Designing a minibinder for Psittacicella tRNA-specific adenosine deaminase

Target sequence: MELCLDLVKIAQRIGEVPIASIVVLDDKIVGIGINMPINLKDPTAHAEVLAIRDAGHRIGNYRLINSTIYATLEPCTMCAGSIIHARCKRVVFGAGDPKTGAIGGRFNLFRDFPMNHIPQVTKGVREEKVREELLKYFKKRREVQKSQKRLLRAATQLYSEK

Starting binder sequence: GNSSDLPVTFLAPGNKYLVKFRRPDGSIGFNAVEVDPDDDDEDNRRLRRVFKFLADFYPEDQLPKEEIERVYEEVLRRQQ

Predicted complex (target, then binder):
């Protein structure tokens, strides 16, 4: 998880929501992703999807059997589905996401609609640090929008402080 | 060197850090990560460390160093 926490700073510096992911196989990092939908102009360019693609290319196989994927924020529906298709053994994430999290935050894709492969789940790893980085990003974005507009009510920011 | 088919790679010639990416339409984009070499705050130390790791993880055989430096300066100019 420490590498992910360093990677989110890159995402922040290039104007993205600071979310990162890595794939580990045989105790080696085999894939790296940072959140990049704005830069790539691609709504599917989430950290987890990019890390899975990077890992598949590196090992020469779309099946990442026995791998562990780490993500700073709880995977959404798309990313949870990608993790299933990659056959990752384990998913580890830091902070839950009550708005779009698909592994317990909003709903649980692995429990409520089980597929032919279900990863093991570990959550809460470095949760407080992950939340701190996200809150810092949204606070800064709110201040920029406030200086451009008189009244700013970002619903996501209000809900993220519950 | 060889081009990468990956949608995202990281370039770190010295202290000029780039994120290189391929958009779905095939276009190539870059973004720069500014790290002041004279500023030793915690964030800058972590960025230098992670880019040193990333340089080894993504071998720099895509562009000559001179071309990377030109791209870096061009990206910074566009942001102003």

All structures and outcomes described here are computed predictions, and none has been measured in an experiment.

1. What happens when the starting binder takes Leu6→Gly and Val35→Tyr, both in loops? Prediction: The variant binds more weakly, so the starting design remains the incumbent, the best so far. Binder Leu6 rests against target Asp54 and His57, whereas glycine only grazes target Ile32 and Asp54. Nearby, binder Val8 loses target Met36 and Leu40. Position 35 has no lasting contact either way, so the missing leucine is the likelier cause.

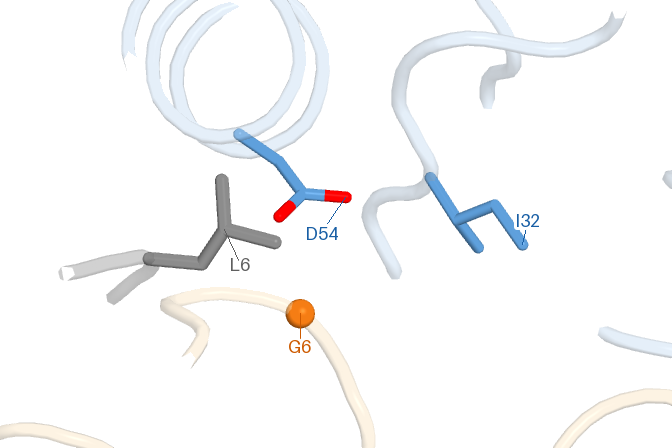
Leu6→Gly near target Ile32 and Asp54, with the old binder overlaid on the new pose, the old side chain gray, the new residue orange and target residues blue. Here and below, any dashes link polar atoms that lie close in one sampled model; the discussion ignores those that don't recur across predictions.

2. How does Val50→Phe in the binder's first helix fare? Prediction: It binds much more weakly, and the incumbent stays. Binder Val50 fits against target Asp6, Leu7 and Ile10. With phenylalanine, the complex cannot be modelled reliably, so the new contacts are unknown. A ring may simply be too large for this spot.

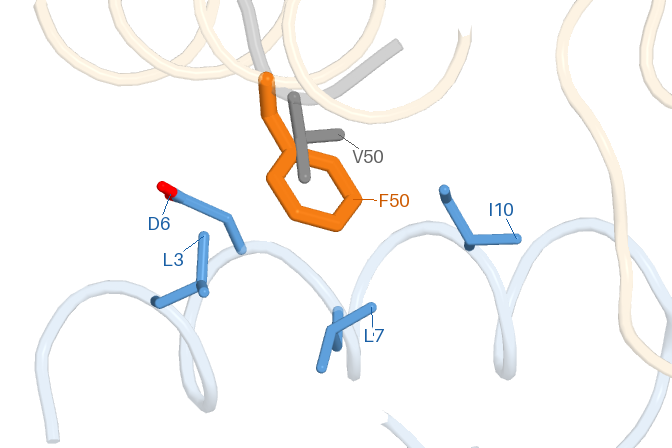
Val50→Phe beside target Leu3, Asp6, Leu7 and Ile10.

3. What follows from Asn31→Pro in the binder's third strand and Glu42→Gln in its first helix? Prediction: The variant binds more weakly and is dropped. Binder Asn31 touches target Ile14 and hydrogen-bonds to target Asn39, while proline keeps only Ile14. Neither residue at position 42 steadily meets the target. Proline lacks a backbone NH and may disturb the strand, though its effect is not isolated here.

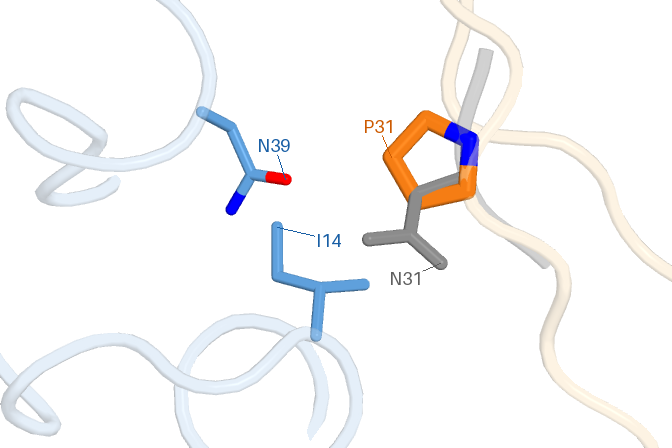
Asn31→Pro with target Ile14 and Asn39.

4. What if the binder combines the loop substitution Leu6→His with Arg23→Asp in its second strand? Prediction: It binds more weakly, and neither is kept. Histidine hydrogen-bonds to the backbone of target Leu50 and Asp54 but gives up target His57. Binder Arg23 bonds to the backbone of target Asn39 and lies along target Leu40 and Lys41, whereas aspartate only brushes Asn39 and Lys41. Its charge should suit the lysine, but it may be too short to benefit.

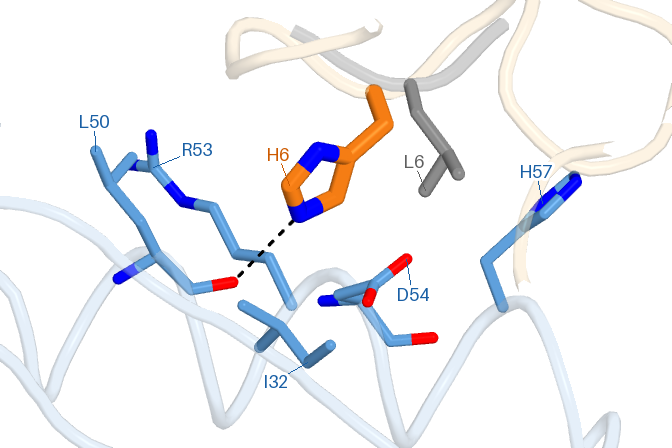
Leu6→His among target Ile32, Leu50, Arg53, Asp54 and His57.

5. What does Tyr58→Leu do in the loop after the binder's first helix? Prediction: The variant binds far more weakly, leaving the incumbent in place. Binder Tyr58 both presses on target Asp54 and hydrogen-bonds to it. No dependable bound arrangement emerges for leucine. Its side chain is shorter and cannot hydrogen-bond, suggesting that tyrosine's reach or hydroxyl matters.

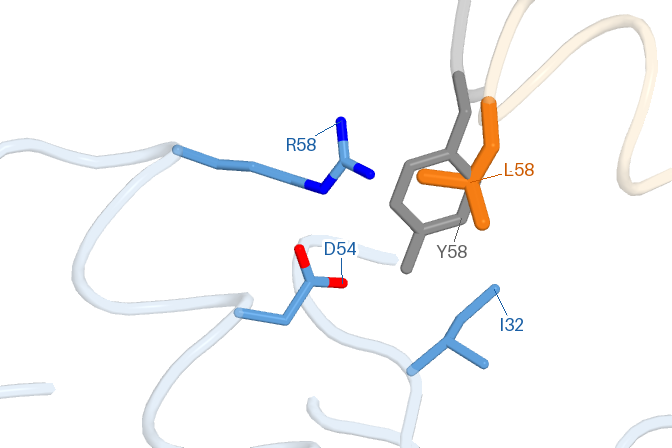
Tyr58→Leu near target Ile32, Asp54 and Arg58.

6. How does the binder respond to Asn31→Arg in the third strand with Pro59→Ala in a loop? Prediction: It binds more tightly and becomes the incumbent, carrying both substitutions forward. Arginine retains asparagine's contact with target Ile14 and hydrogen bond to target Asn39. It also leans on Asn39 and bonds to the Ile14 backbone. Its longer reach plausibly helps, but position 59, despite having no steady target contact, could contribute through the loop's shape.

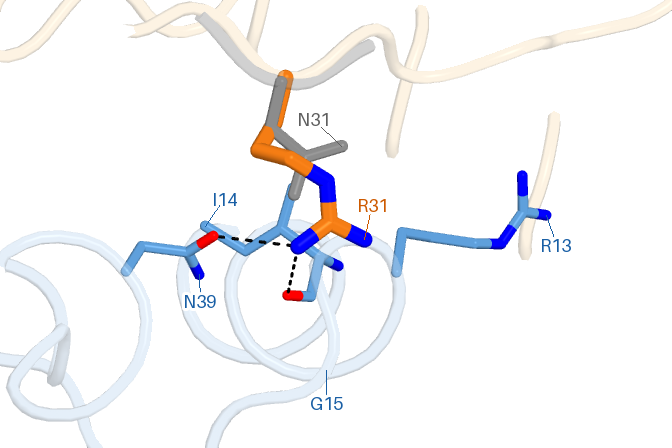
Asn31→Arg beside target Arg13, Ile14, Gly15 and Asn39.

7. What comes of Leu6→Val in a binder loop together with Phe21→Val in the second strand? Prediction: This variant binds more weakly than the incumbent and is set aside. Binder Phe21 spans target Met36, Asn39 and Leu40, but valine reaches only Leu40. Binder Val6 keeps target Asp54 and loses His57. Both smaller side chains cover less of the target, and either could be responsible.

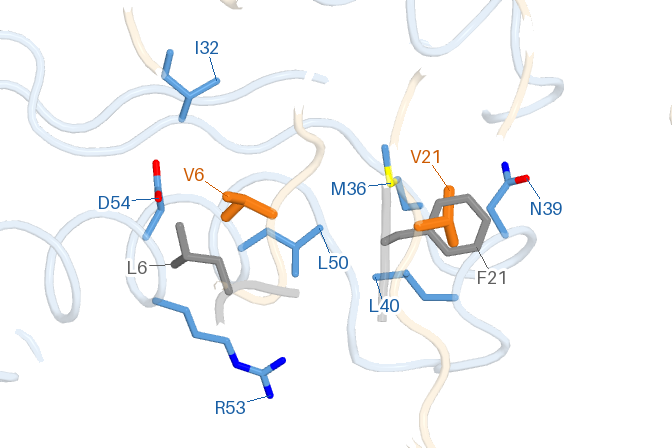
Phe21→Val and Leu6→Val, with target residues including Met36, Asn39, Leu40 and Asp54.

8. What is the effect of Ile68→Asn in the binder's second helix? Prediction: The variant binds more tightly and takes over as incumbent. Neither side chain has a stable contact with the target. Elsewhere, binder Arg46 gains a salt bridge to target Glu133 but also approaches the like-charged target Lys136. These contacts do not clearly explain the gain.

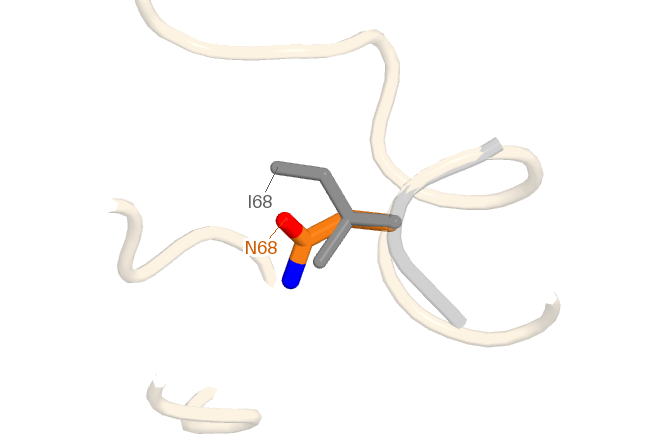
Ile68→Asn, with no target residue near enough to draw.

9. How does Asp43→Tyr in the binder's first helix turn out? Prediction: It binds much more weakly and is not kept. Binder Asp43 forms a salt bridge with target Lys9, and tyrosine still touches that lysine but has no charge to pair with it. Farther away, binder Pro7 loses target Arg53, and binder Val8 loses target Met36 and Leu40. The lost charge or added bulk may change how the binder sits.

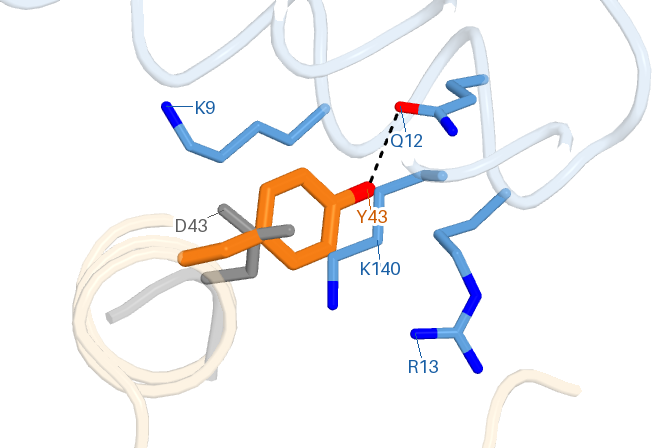
Asp43→Tyr near target Lys9, Gln12, Arg13 and Lys140.

10. What about Arg46→Lys in the binder's first helix plus Tyr58→Ile in the following loop? Prediction: The variant binds far more weakly, and the incumbent stands. Binder Arg46 forms salt bridges with target Asp6 and Glu133, and binder Tyr58 hydrogen-bonds to target Asp54. The variant's placement is too uncertain to show what replaces these interactions. Variant 5 makes the loss of tyrosine the stronger suspect.

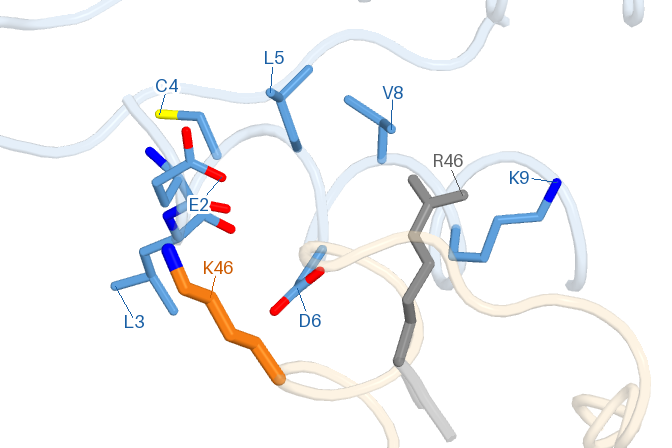
Arg46→Lys overlaid on the earlier design's pose, near target residues including Leu5, Asp6 and Lys9.

11. What does a charge reversal in the binder, Arg46→Glu, do alone? Prediction: Binding is about the same, so the incumbent keeps arginine. Glutamate gives up the salt bridges to target Asp6 and Glu133 and a hydrogen bond to the backbone of target Leu5. It pairs with target Lys9 instead, while sitting near the like-charged Asp6. Since arginine itself lies near target Lys9, Lys129 and Lys136, either charge probably meets a balance of attraction and repulsion.

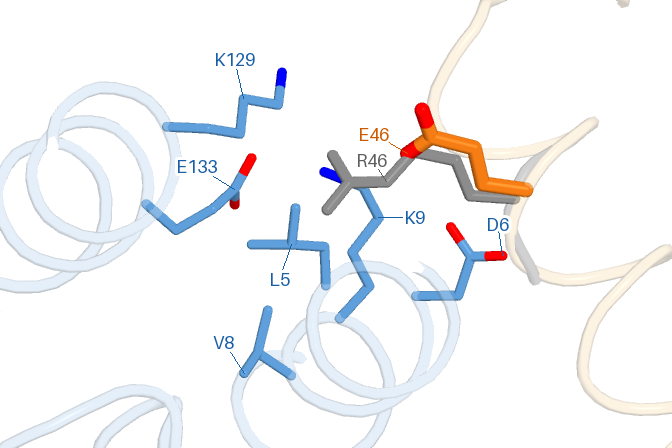
Arg46→Glu among target residues including Asp6, Lys9, Lys129 and Glu133.

12. How does Phe57→Tyr, at the end of the binder's first helix, compare? Prediction: It binds about as tightly as the incumbent and is not adopted. Both rings lie against target Ile29, Ile32 and Arg58. Tyrosine adds hydrogen bonds to target Asp54 and Arg58 and to the backbone of target Val30 and Gly31. These may only repay the cost of taking polar groups out of water.

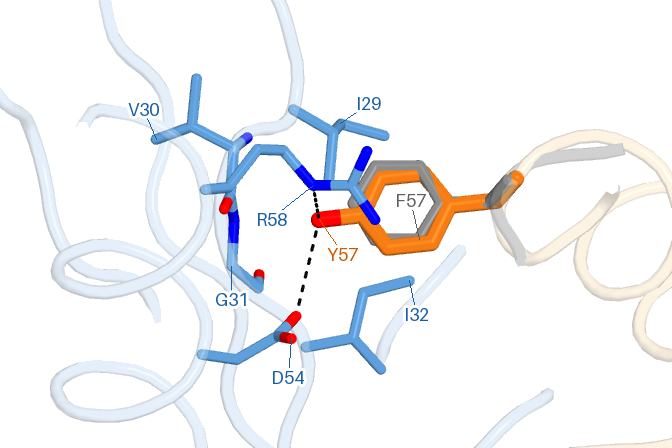
Phe57→Tyr with target Ile29, Val30, Gly31, Ile32, Asp54 and Arg58.

13. What happens with Arg23→Val in the binder's second strand and the loop substitution Tyr58→Val? Prediction: The variant binds much more weakly and is discarded. Binder Val23 loses the hydrogen bond to the target Asn39 backbone and only skims Asn39 and Leu40. Binder Val58 loses target Asp54 and hardly meets target Arg58. Both losses may count, although replacing Tyr58 alone is already very costly in variant 5.

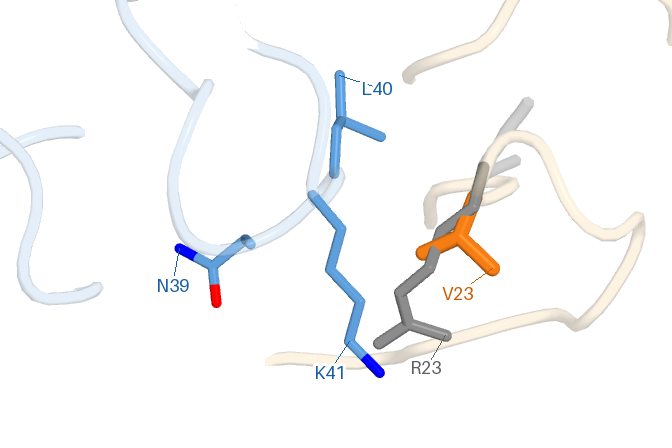
Arg23→Val beside target Asn39, Leu40 and Lys41.

14. What results from Val19→Leu in the binder's second strand with the reversion Arg31→Asn in its third? Prediction: It binds far more weakly, so the incumbent is unchanged. Binder position 19 trades target Met36 for Ile14. Binder Asn31 still bonds to target Asn39, but not to the Ile14 backbone. Binder Phe10 also loses target Ile10, and binder Asn44 its hydrogen bond to target Arg13. Crowding around Ile14 may shift the fit, but the two substitutions' effects cannot be separated.

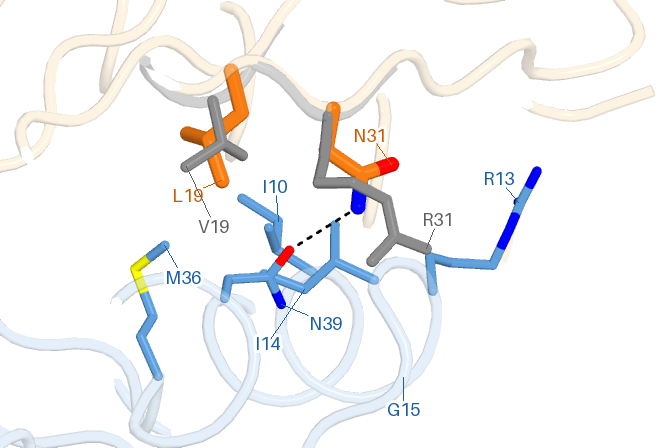
Arg31→Asn and Val19→Leu, with target residues including Ile10, Arg13, Ile14, Met36 and Asn39.

15. How does the binder take Val8→Thr in its first strand? Prediction: Binding is essentially unchanged, and valine stays. Binder Val8 touches target Met36 and Leu40, while threonine keeps only Met36. The two have similar branched shapes, which may be enough here despite threonine's polar hydroxyl.

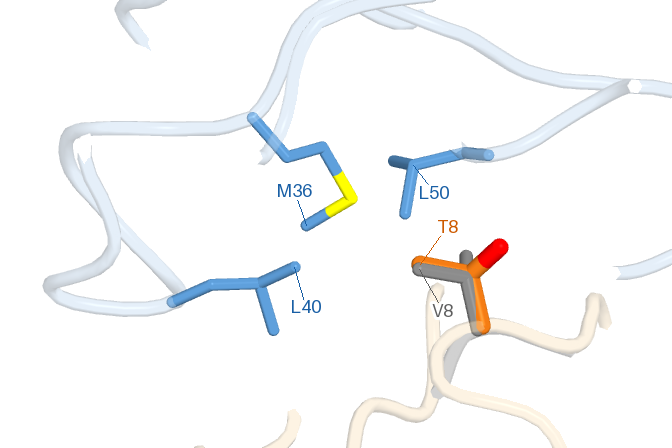
Val8→Thr near target Met36, Leu40 and Leu50.

16. What does Phe10→Tyr do in that same binder strand? Prediction: The variant binds more weakly and is passed over. Binder Phe10 nestles against target Ile10 and Ile34, whereas tyrosine makes only glancing contact with target Ile32 and Ile34. A hydroxyl probably suits this nonpolar patch poorly and displaces the ring. At binder position 57, by contrast, the same substitution finds polar partners.

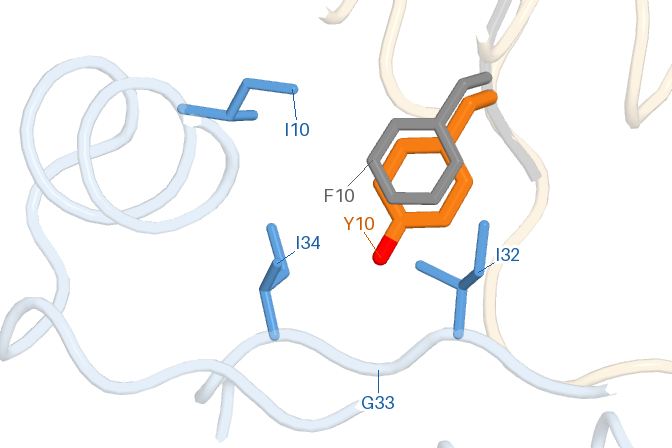
Phe10→Tyr beside target Ile10, Ile32, Gly33 and Ile34.

17. How do Arg23→Trp and Arg31→Ala, in the binder's second and third strands, work together? Prediction: The variant binds more weakly, and both arginines are retained. Tryptophan preserves the bond to the target Asn39 backbone and the contacts with target Leu40 and Lys41, though binder Pro24 loses target Asp42. Alanine still touches target Ile14 but loses the hydrogen bonds to its backbone and to Asn39. Shortening position 31 seems the likelier cause, without ruling out tryptophan.

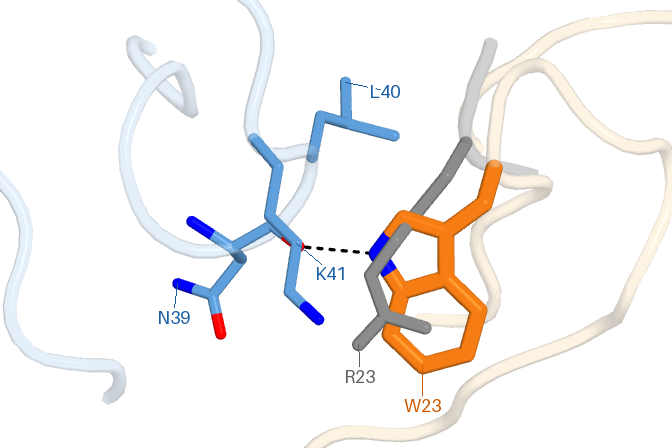
Arg23→Trp with target Asn39, Leu40 and Lys41.

18. What is the outcome of Arg31→Lys in the binder's third strand? Prediction: It binds about as tightly as the incumbent, which remains. Lysine lies against target Ile14 and Asn39 without arginine's hydrogen bonds. This suggests that a long, positively charged side chain matters more here than those particular bonds.

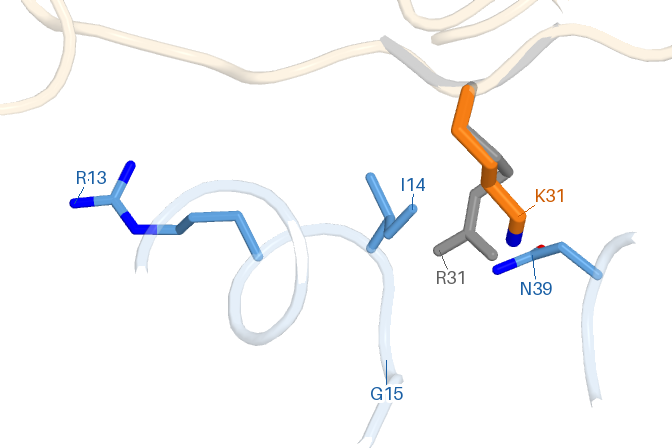
Arg31→Lys near target Arg13, Ile14, Gly15 and Asn39.

The best design overall is variant 8, which carries Asn31→Arg, Pro59→Ala and Ile68→Asn. It is predicted to bind much more tightly than the starting design, and its interface is modelled with confidence.

Final binder sequence: GNSSDLPVTFLAPGNKYLVKFRRPDGSIGFRAVEVDPDDDDEDNRRLRRVFKFLADFYAEDQLPKEENERVYEEVLRRQQ

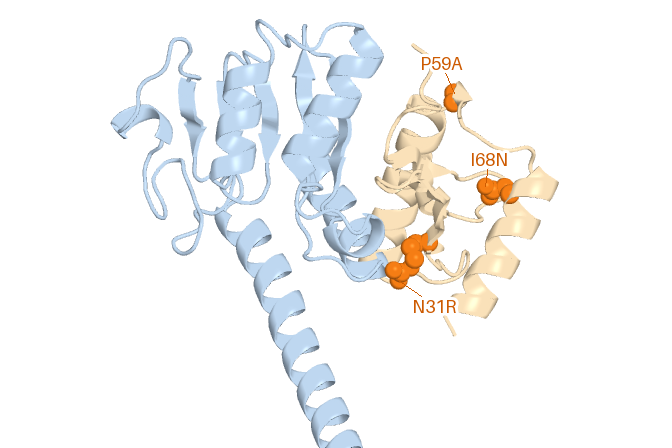
The whole final complex, with the target pale blue, the binder pale orange and the side chains that differ from the start as orange spheres.

For this target, the predictions favor a closely fitted nonpolar surface. In the binder's first helix, Leu47, Val50, Phe51, Phe53, Leu54 and Phe57 cover target Leu3, Leu7, Ile10, Ile29 and Ile32. From the strands, binder Phe10 meets target Ile10 and Ile34, while binder Val19 and Phe21 meet target Met36. Single substitutions support a compact side chain at binder position 50 and a ring without a hydroxyl at 10. Support for binder Leu6, Val19 and Phe21 comes only from paired substitutions.

Around that surface, the predictions favor binder Tyr58 against target Asp54 and binder Asp43 against target Lys9. With less certainty, they favor long side chains at binder positions 23 and 31, both reaching target Asn39, with arginine or lysine serving at 31. Binder Asn68 is favored for no evident reason at the interface, and Ala59 is never tested alone.

The binder tolerates threonine at 8, glutamate at 46 and tyrosine at 57, with no predicted gain. The predictions argue most strongly against an aliphatic residue at 58, a bulky ring at 50, tyrosine in place of the acid at 43, and Leu19 combined with Asn31.